Shaping a minibinder against an NTF2 family protein

A phenylalanine on a beta strand sits at the heart of this binding site, with a second phenylalanine nearby and a rim of loops and tyrosines around the pair. The target is a nuclear transport factor 2 (NTF2) family protein from Bacteroidota, or possibly one domain of it, and the binder is a helical miniprotein of 92 residues. All structures and binding effects here come from a prediction model, not from the lab.

Target: MIKLKRSYINCFAVVMLIFLARCQPAADEPSYNAQNDQAAVQAILSVLDDNDASLDRKLEIWVDDLVHMAPGYPANTDKDALRRHLEEQKTYGYSDMRHEIIELDSYPDLVLMRGRVIGTFYPANQNAPVAFRTNNLFVFRRLEDNSLKIWKVIFNQSGK

Starting binder: MSDDPVVVALFFFAAQGGMPQNIPRALELAKELAAETGREPPTEERFYKAAEIVSARIYLGVSPEEIDPEKLARMSDEELEALAEEVQKERE

Predicted complex (target, then binder):
């Protein structure tokens, strides 16, 4: 039975610490920048603004562990809940809306976007259209392939 | 605050930001409260007009705390129509 001496273990530990310090690479910088992130976010927002996009297409732009916080609703925390929410909203009418990026901050794991919506709601019951505006905060998750998907959203009516 | 079903529903609608997409849910709340208290439910047309005024006032910058749901619920139909036209002109 072979037993390791304590002195060999101490030398090995010192070498490992030096090795780790020298082998600490700079973290691999993902190939991202604010301009590319702004274009990617804009493409996602265009899906939200597209009344012709399928419900499946509108859900595809979200991560599975999403958080969607609409005024007057409990948070939706998965795609099934968000799908039911969007289906319910269609029974009330439809919206013509445009998301605008006000500011966007890029990070290795996420993108923060403060935005605004300018829109008009068209009730299904033929009442007059109603203008609305919201302030929005979006959190996008950066996936391993550097693509973005919506992770969290909260919004409220901001007024004109 | 009154416990009138319309007033309560409009109050919560305003407090939640008056999103016009929420008007159908606000109407359903008013109907549920009317049923629970043995009162006549509001007509859809009158309720939508009052709720649209709330939504428009919030859109025009009136804070939710300054919306007066009780006054809207108690207006005559003629007064409500006149107010709706006045608010609509301000939005344009």
């Amino acid at each position: 039975m072979i037993k390791l001496k304590r002195s060999y273990i101490n030398c090995f530990a010192v070498v490992m610490l030096i090795f780790l310090a020298r082998c600490q690479p700079a973290a691999d910088e993902p190939s991202y920048n604010a301009q590319n992130d702004q274009a990617a976010v804009q493409a996602i927002l265009s899906v939200l603004d597209d009344n012709d996009a399928s419900l499946d297409r509108k859900l595809e732009i979200w991560v599975d562990d999403l958080v969607h916080m609409a005024p007057g609703y409990p948070a939706n925390t998965d795609k099934d809940a968000l799908r039911r929410h969007l289906e319910e909203q269609k029974t009330y009418g439809y919206s013509d809306m445009r998301h605008e990026i006000i500011e966007l901050d890029s990070y290795p794991d996420l993108v923060l976007m403060r935005g605004r919506v300018i829109g008009t709601f068209y009730p299904a019951n033929q009442n007059a259209p109603v203008a609305f505006r919201t302030n929005n905060l979006f959190v996008f998750r950066r996936l391993e392939d550097n693509s973005l998907k919506i992770w969290k959203v909260i919004f409220n009516q901001s007024g004109k | 605050m009154s416990d009138d079903p319309v007033v309560v529903a409009l109050f919560f609608f305003a407090a939640q930001g008056g999103m016009p997409q929420n008007i159908p849910r606000a109407l359903e709340l008013a109907k549920e409260l009317a049923a629970e208290t043995g009162r006549e439910p509001p007509t859809e047309e009158r309720f939508y007009k009052a709720a649209e005024i709330v939504s428009a006032r919030i859109y025009l910058g009136v804070s939710p705390e300054e919306i007066d749901p009780e006054k809207l619920a108690r207006m005559s139909d003629e007064e409500l129509e006149a107010l709706a036209e006045e608010v609509q002109k301000e939005r344009e």

That central phenylalanine is the target's F132. The binder meets it with M19 in a loop, P20 and Q21 on helix 2, and Y59 on helix 3. Each trial makes a pair of swaps in the working design, the best binder so far, and is compared with it.

The first trial is Q21A/R25L, and the modelled interaction gets much weaker. Before the swaps, Q21 hydrogen-bonds to the target's S95 and lies against F121 and F132, while R25, also on helix 2, bonds to the target's G72 backbone and rests on Y73 and Y92. The variant cannot be placed reliably. Shorter side chains without hydrogen-bonding groups probably give up too much, though either swap could be responsible.

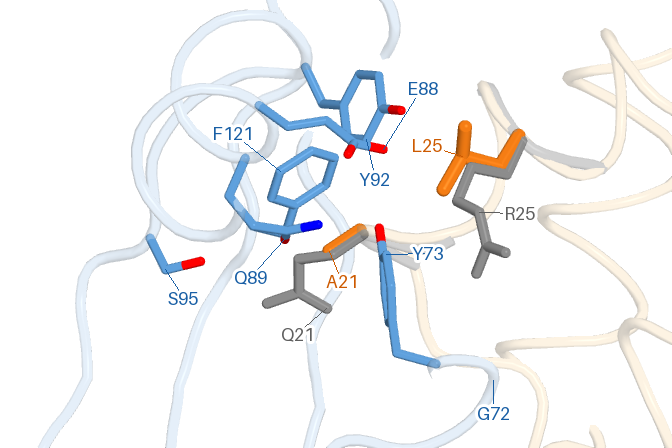
Q21A/R25L laid onto the earlier pose, with old side chains gray, new ones orange, and target residues including G72, Y73, S95 and F121 blue. In every panel, a dashed line is a polar contact in that particular model; the text goes by what most predictions agree on, which may be fewer bonds.

P24K/I58V leaves the modelled interface about level, so the working design stays. On helix 2, lysine leans on the target's Y92 as proline does, presumably using its hydrocarbon stem. Position 58 on helix 3 only grazes the target with either side chain. Elsewhere, the binder's E44 loses its hydrogen bond to the target's N125.

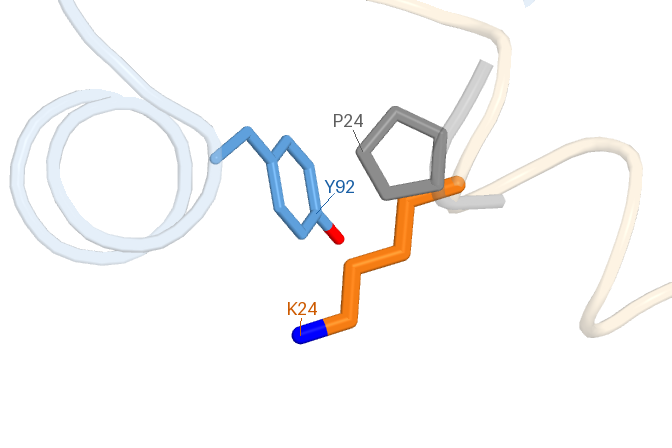
P24K beside the target's Y92.

With M19L/E90K, the modelled interaction hardly changes, and neither swap is kept. Leucine, hydrophobic like methionine, holds the same contacts with the target's P71, F132, T134 and Q157 and adds F155. Position 90 on helix 5 merely brushes the target's K160 with either charge, while neighboring R91 loses hold of the target's A131.

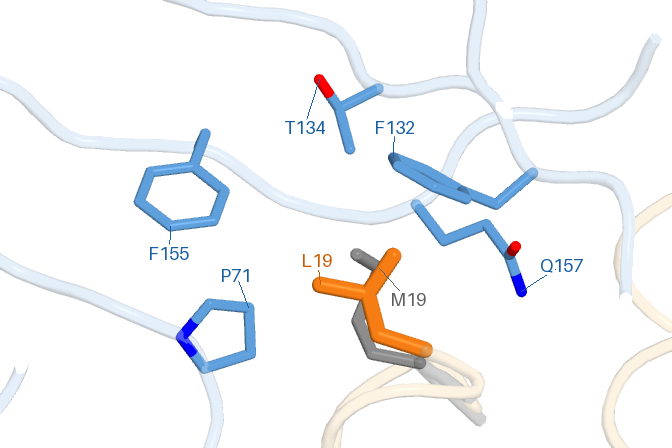
M19L among the target's P71, F132, T134, F155 and Q157.

Next comes Q16L/M19K, and the modelled interface deteriorates sharply. Q16 on helix 1 normally touches the target's G72, but this variant has no dependable placement. The likelier culprit is the lysine, which would bring a charge between the target's P71 and F132, where shedding water is costly.

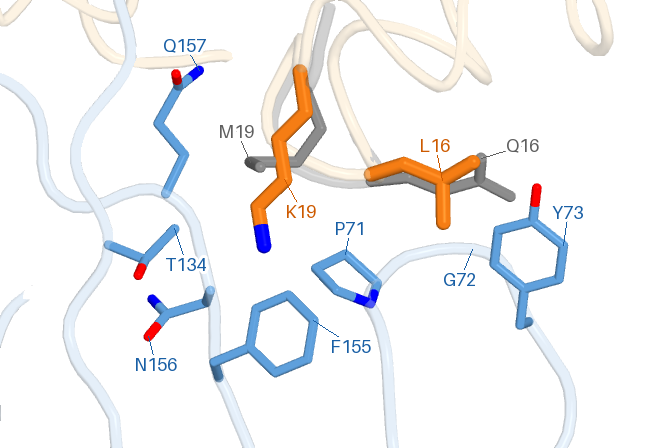
Q16L/M19K laid onto the earlier pose, near the target's P71, G72, T134 and Q157.

Q16F/R25K makes no real difference to the modelled interaction and is set aside. Phenylalanine touches the target's G72 just as glutamine does. Lysine stays on the target's Y73 and gives up G72 and Y92, but forms a salt bridge with the target's E88, which may compensate. The binder's R91 also slips off the target's A131.

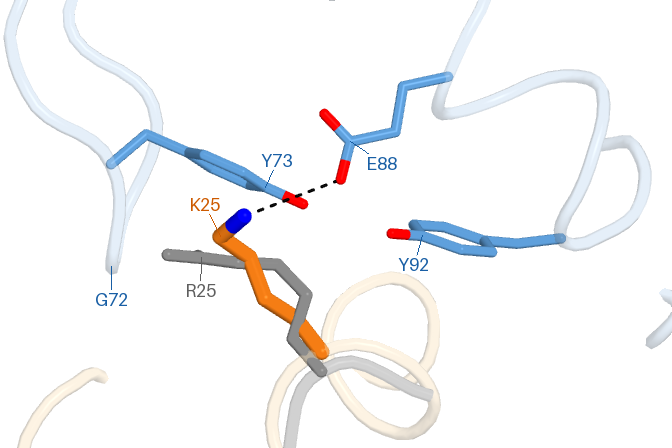
R25K with the target's G72, Y73, E88 and Y92.

Under P20F/E52F, the modelled interaction gets weaker. P20 ordinarily nestles among the target's F121, V130 and F132, and E52 on helix 3 touches V130. The variant's position is uncertain, but bulky rings may simply crowd this patch.

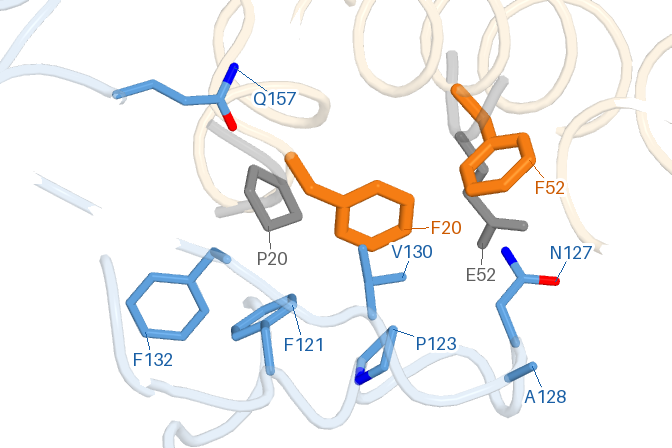
P20F/E52F near the target's F121, A128, V130 and F132.

The following trial is Q21M/E52Q, and the modelled interface improves. Methionine forfeits the hydrogen bond to the target's S95, keeps F121 and F132, and gains Q89. A flexible, sulfur-containing chain suits aromatic neighbors, which may explain the gain. Q52 only skims the target's N127, A128 and V130 here, and the binder's E44 loses its bond to N125. Both swaps enter the working design.

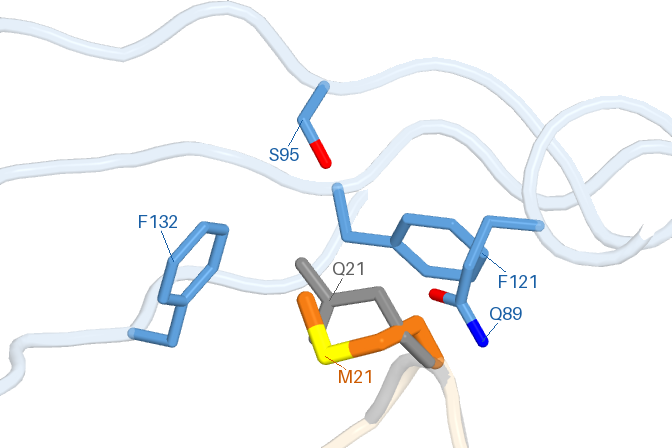
Q21M with the target's Q89, S95, F121 and F132.

Q16H/R91M makes the modelled interaction stronger, and both swaps are carried forward. Histidine retains the contact with the target's G72. On helix 5, methionine still touches the target's A131 but loses arginine's backbone hydrogen bond there and its contact with V130. The binder's Q88 also loses a bond to the target's P129 backbone. These contacts do not explain the gain.

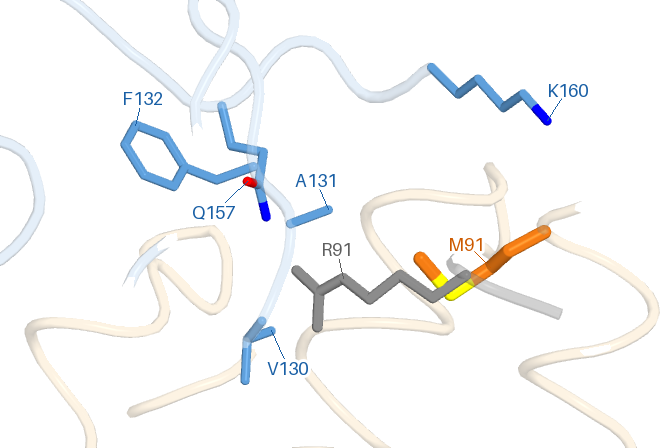
R91M near the target's V130, A131 and F132.

With P20I/Q52N, the modelled interface deteriorates badly. In the working design, Q52 now hydrogen-bonds to the target's A128 backbone and rests on V130, and the shorter asparagine may not reach. Isoleucine would also replace the compact ring that fits among the target's F121, V130 and F132 and stiffens the start of helix 2. No trustworthy complex emerges to test either idea.

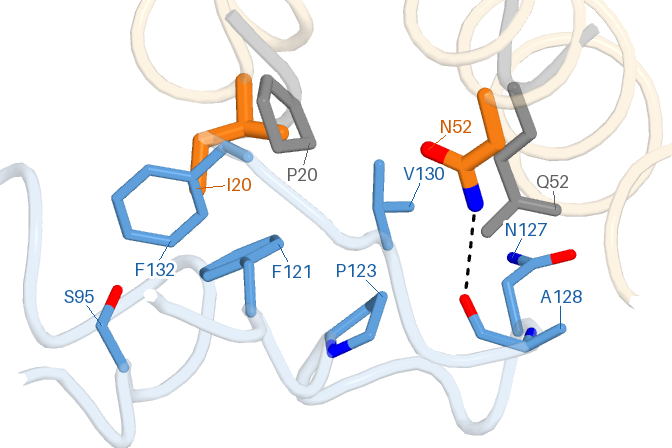
P20I/Q52N near the target's F121, A128, V130 and F132.

M19H/M91T gives a weaker modelled interaction. Histidine keeps the target's P71 and F132 but loses T134 and Q157, and the short threonine scarcely reaches A131. The binder's M21 comes off F132 too, and Q52 loses its bond to A128. New hydrogen bonds from the binder's G18, E44 and Q88 apparently cannot make up for the looser fit.

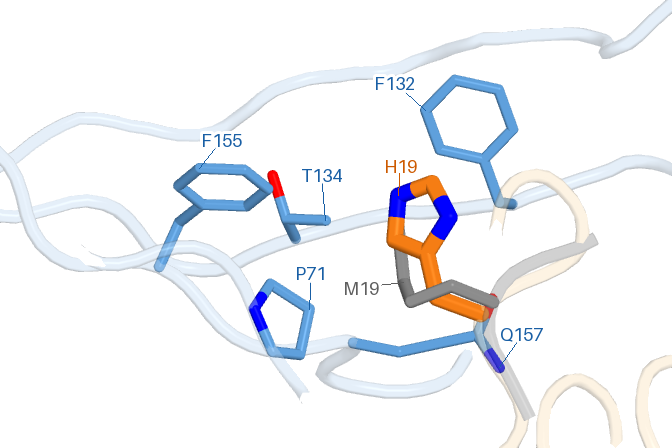
M19H with the target's P71, F132, T134 and Q157.

For M19D/R25Q, the modelled interaction gets far weaker, with no reliable binding position. Aspartate would put a short, charged group in methionine's place against the target's P71 and F132. Glutamine removes the positive charge beside the target's Y73 and E88. Both are plausible costs, and the trial cannot separate them.

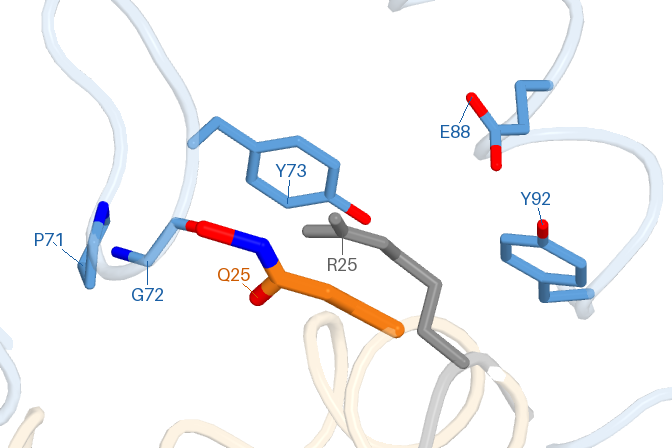
R25Q near the target's G72, Y73, E88 and Y92.

H16F/M19N brings a steep deterioration in the modelled interface, and the binder's placement is again uncertain. Phenylalanine at 16, beside the target's G72, is tolerated in an earlier variant, so suspicion falls on asparagine. Even without a charge, a small polar side chain seems a poor partner for the target's P71 and F132.

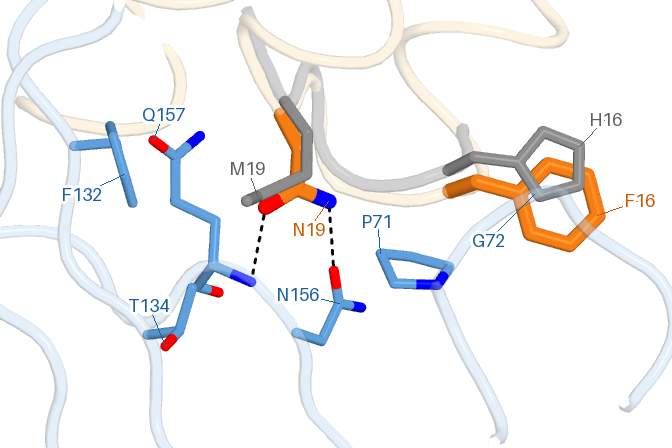
H16F/M19N near the target's P71, G72, F132 and T134.

P69L/Q88I improves the modelled interface, and the pair joins the working design. The binder's Q88 on helix 5 has no lasting contact, whereas isoleucine settles against the target's A128, and nearby M91 picks up V130. This extra hydrophobic contact may be what helps, although position 69 on helix 4, which stays clear of the target, could contribute indirectly.

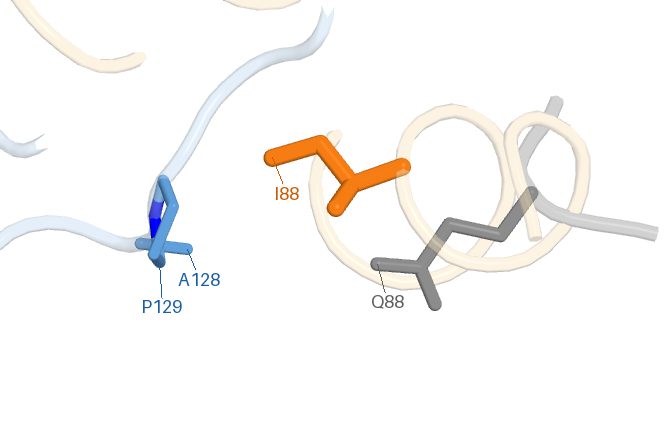
Q88I beside the target's A128 and P129.

After F11G/F12I, the modelled interaction gets stronger, and both swaps are kept. Neither helix 1 position touches the target consistently, before or after, so contacts offer no explanation. Removing the rings might change how the binder's own helices sit together.

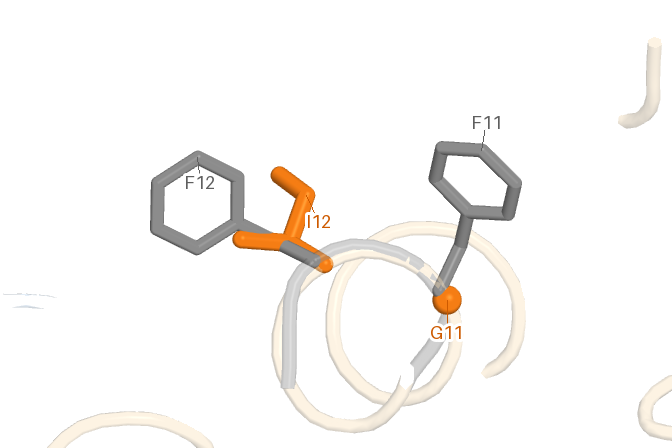
F11G/F12I, with no target residue close enough to draw.

With E44D/Y59L, the modelled interface deteriorates. Y59 spreads over the target's A131, F132, R133, G159 and K160. Leucine preserves the backbone hydrogen bond with K160, but rests only on A131 and R133, suggesting that the broad ring matters. On helix 3, D44 loses a faint touch on the target's N125. The binder's I88 and M91 also come away, despite new hydrogen bonds from its G18 and Y48.

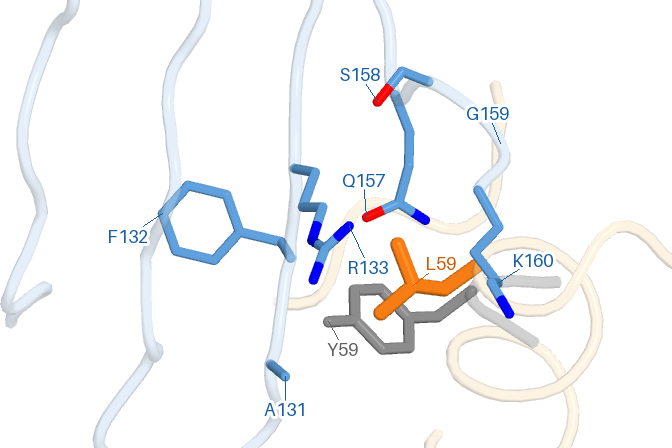
Y59L with the target's A131, F132, R133, G159 and K160.

R25F/Y48L leaves the modelled interaction much weaker. Phenylalanine keeps the target's Y73 but loses Y92 and the G72 hydrogen bond, with no charge to offer E88 instead. On helix 3, Y48 covers the target's P123, N125 and N127, while leucine only brushes the asparagines. Both losses probably count.

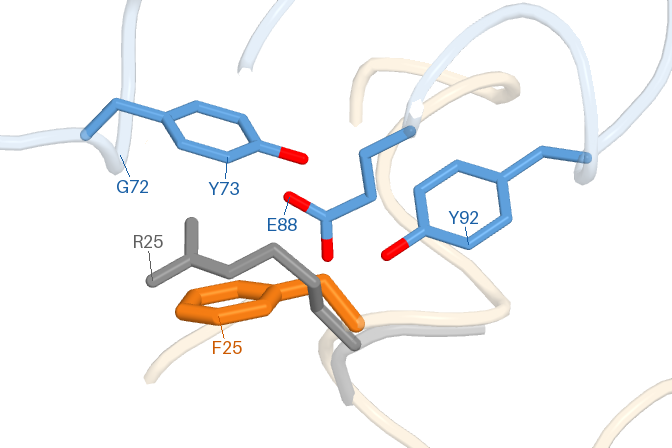
R25F with the target's G72, Y73, E88 and Y92.

The trial of M21A/R25L sees the modelled interface deteriorate severely. Alanine reaches the target's F121 but no longer Q89 or F132, and leucine holds only Y73. The binder's M19 also leaves the target's P71, and I88 leaves A128. As in the first trial, trimming these helix 2 side chains seems to undermine the wider interface.

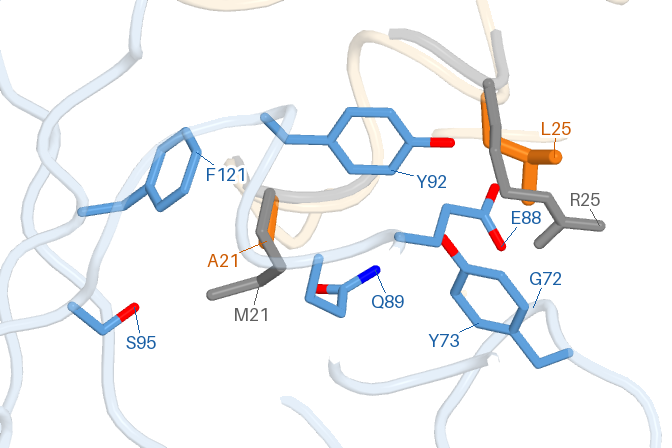
M21A/R25L near the target's G72, Y73, Q89, Y92 and F121.

E44R/Q52D makes the modelled interaction far weaker. Arginine gains firmer contact with the target's N125, but aspartate loses the bond to the A128 backbone and only skims V130. Its carboxylate is both shorter than glutamine and unable to donate a hydrogen bond, a plausible cause. The binder's Y48 also loses the target's P123 and N127.

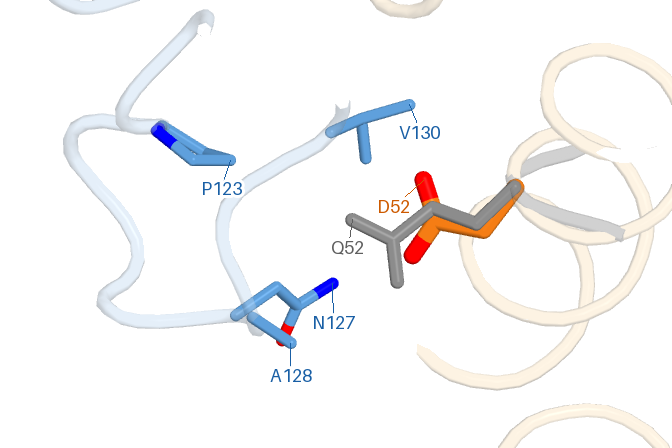
Q52D near the target's P123, N127, A128 and V130.

The best design overall carries F11G/F12I/Q16H/Q21M/E52Q/P69L/Q88I/R91M. Its modelled interaction is far stronger than that of the starting binder, and its interface is predicted with confidence.

Final binder: MSDDPVVVALGIFAAHGGMPMNIPRALELAKELAAETGREPPTEERFYKAAQIVSARIYLGVSPEEIDLEKLARMSDEELEALAEEVIKEME

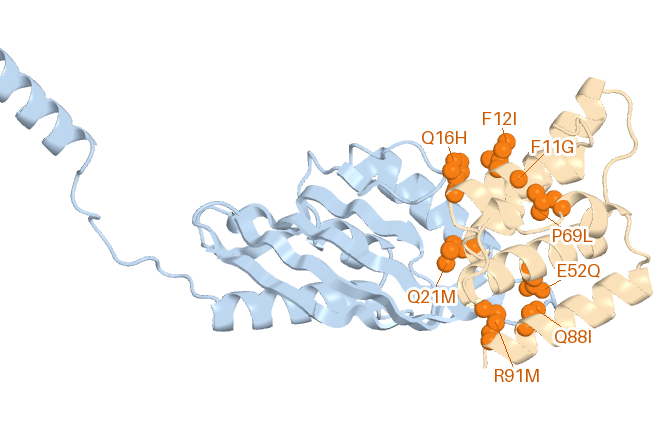
The final complex, with the target pale blue, the binder pale orange, and side chains that differ from the start as orange spheres.

The predictions favor hydrophobic cover over the target's F121, V130 and F132. That means methionine or leucine at binder position 19, the compact proline at 20 and a long side chain, best as methionine, at 21. Beside the target's Y73 and E88, position 25 appears to need a positive charge, from arginine or lysine. Backbone hydrogen bonds from the binder's G17 to the target's Q157, and from Y59 to K160, accompany a bond from the binder's N22 to the target's P71 backbone.

Around this core, the predictions favor tyrosines at binder positions 48 and 59, glutamine at 52 to reach the target's A128, and hydrophobic residues at 88 and 91 along the target's A128 to A131. Positions 16 and 24 look more forgiving. Because swaps come in pairs, each preference is an inference, but the things to avoid recur: polar or charged residues at 19, larger side chains at 20, alanine at 21, neutral residues at 25 and shortened side chains at 52.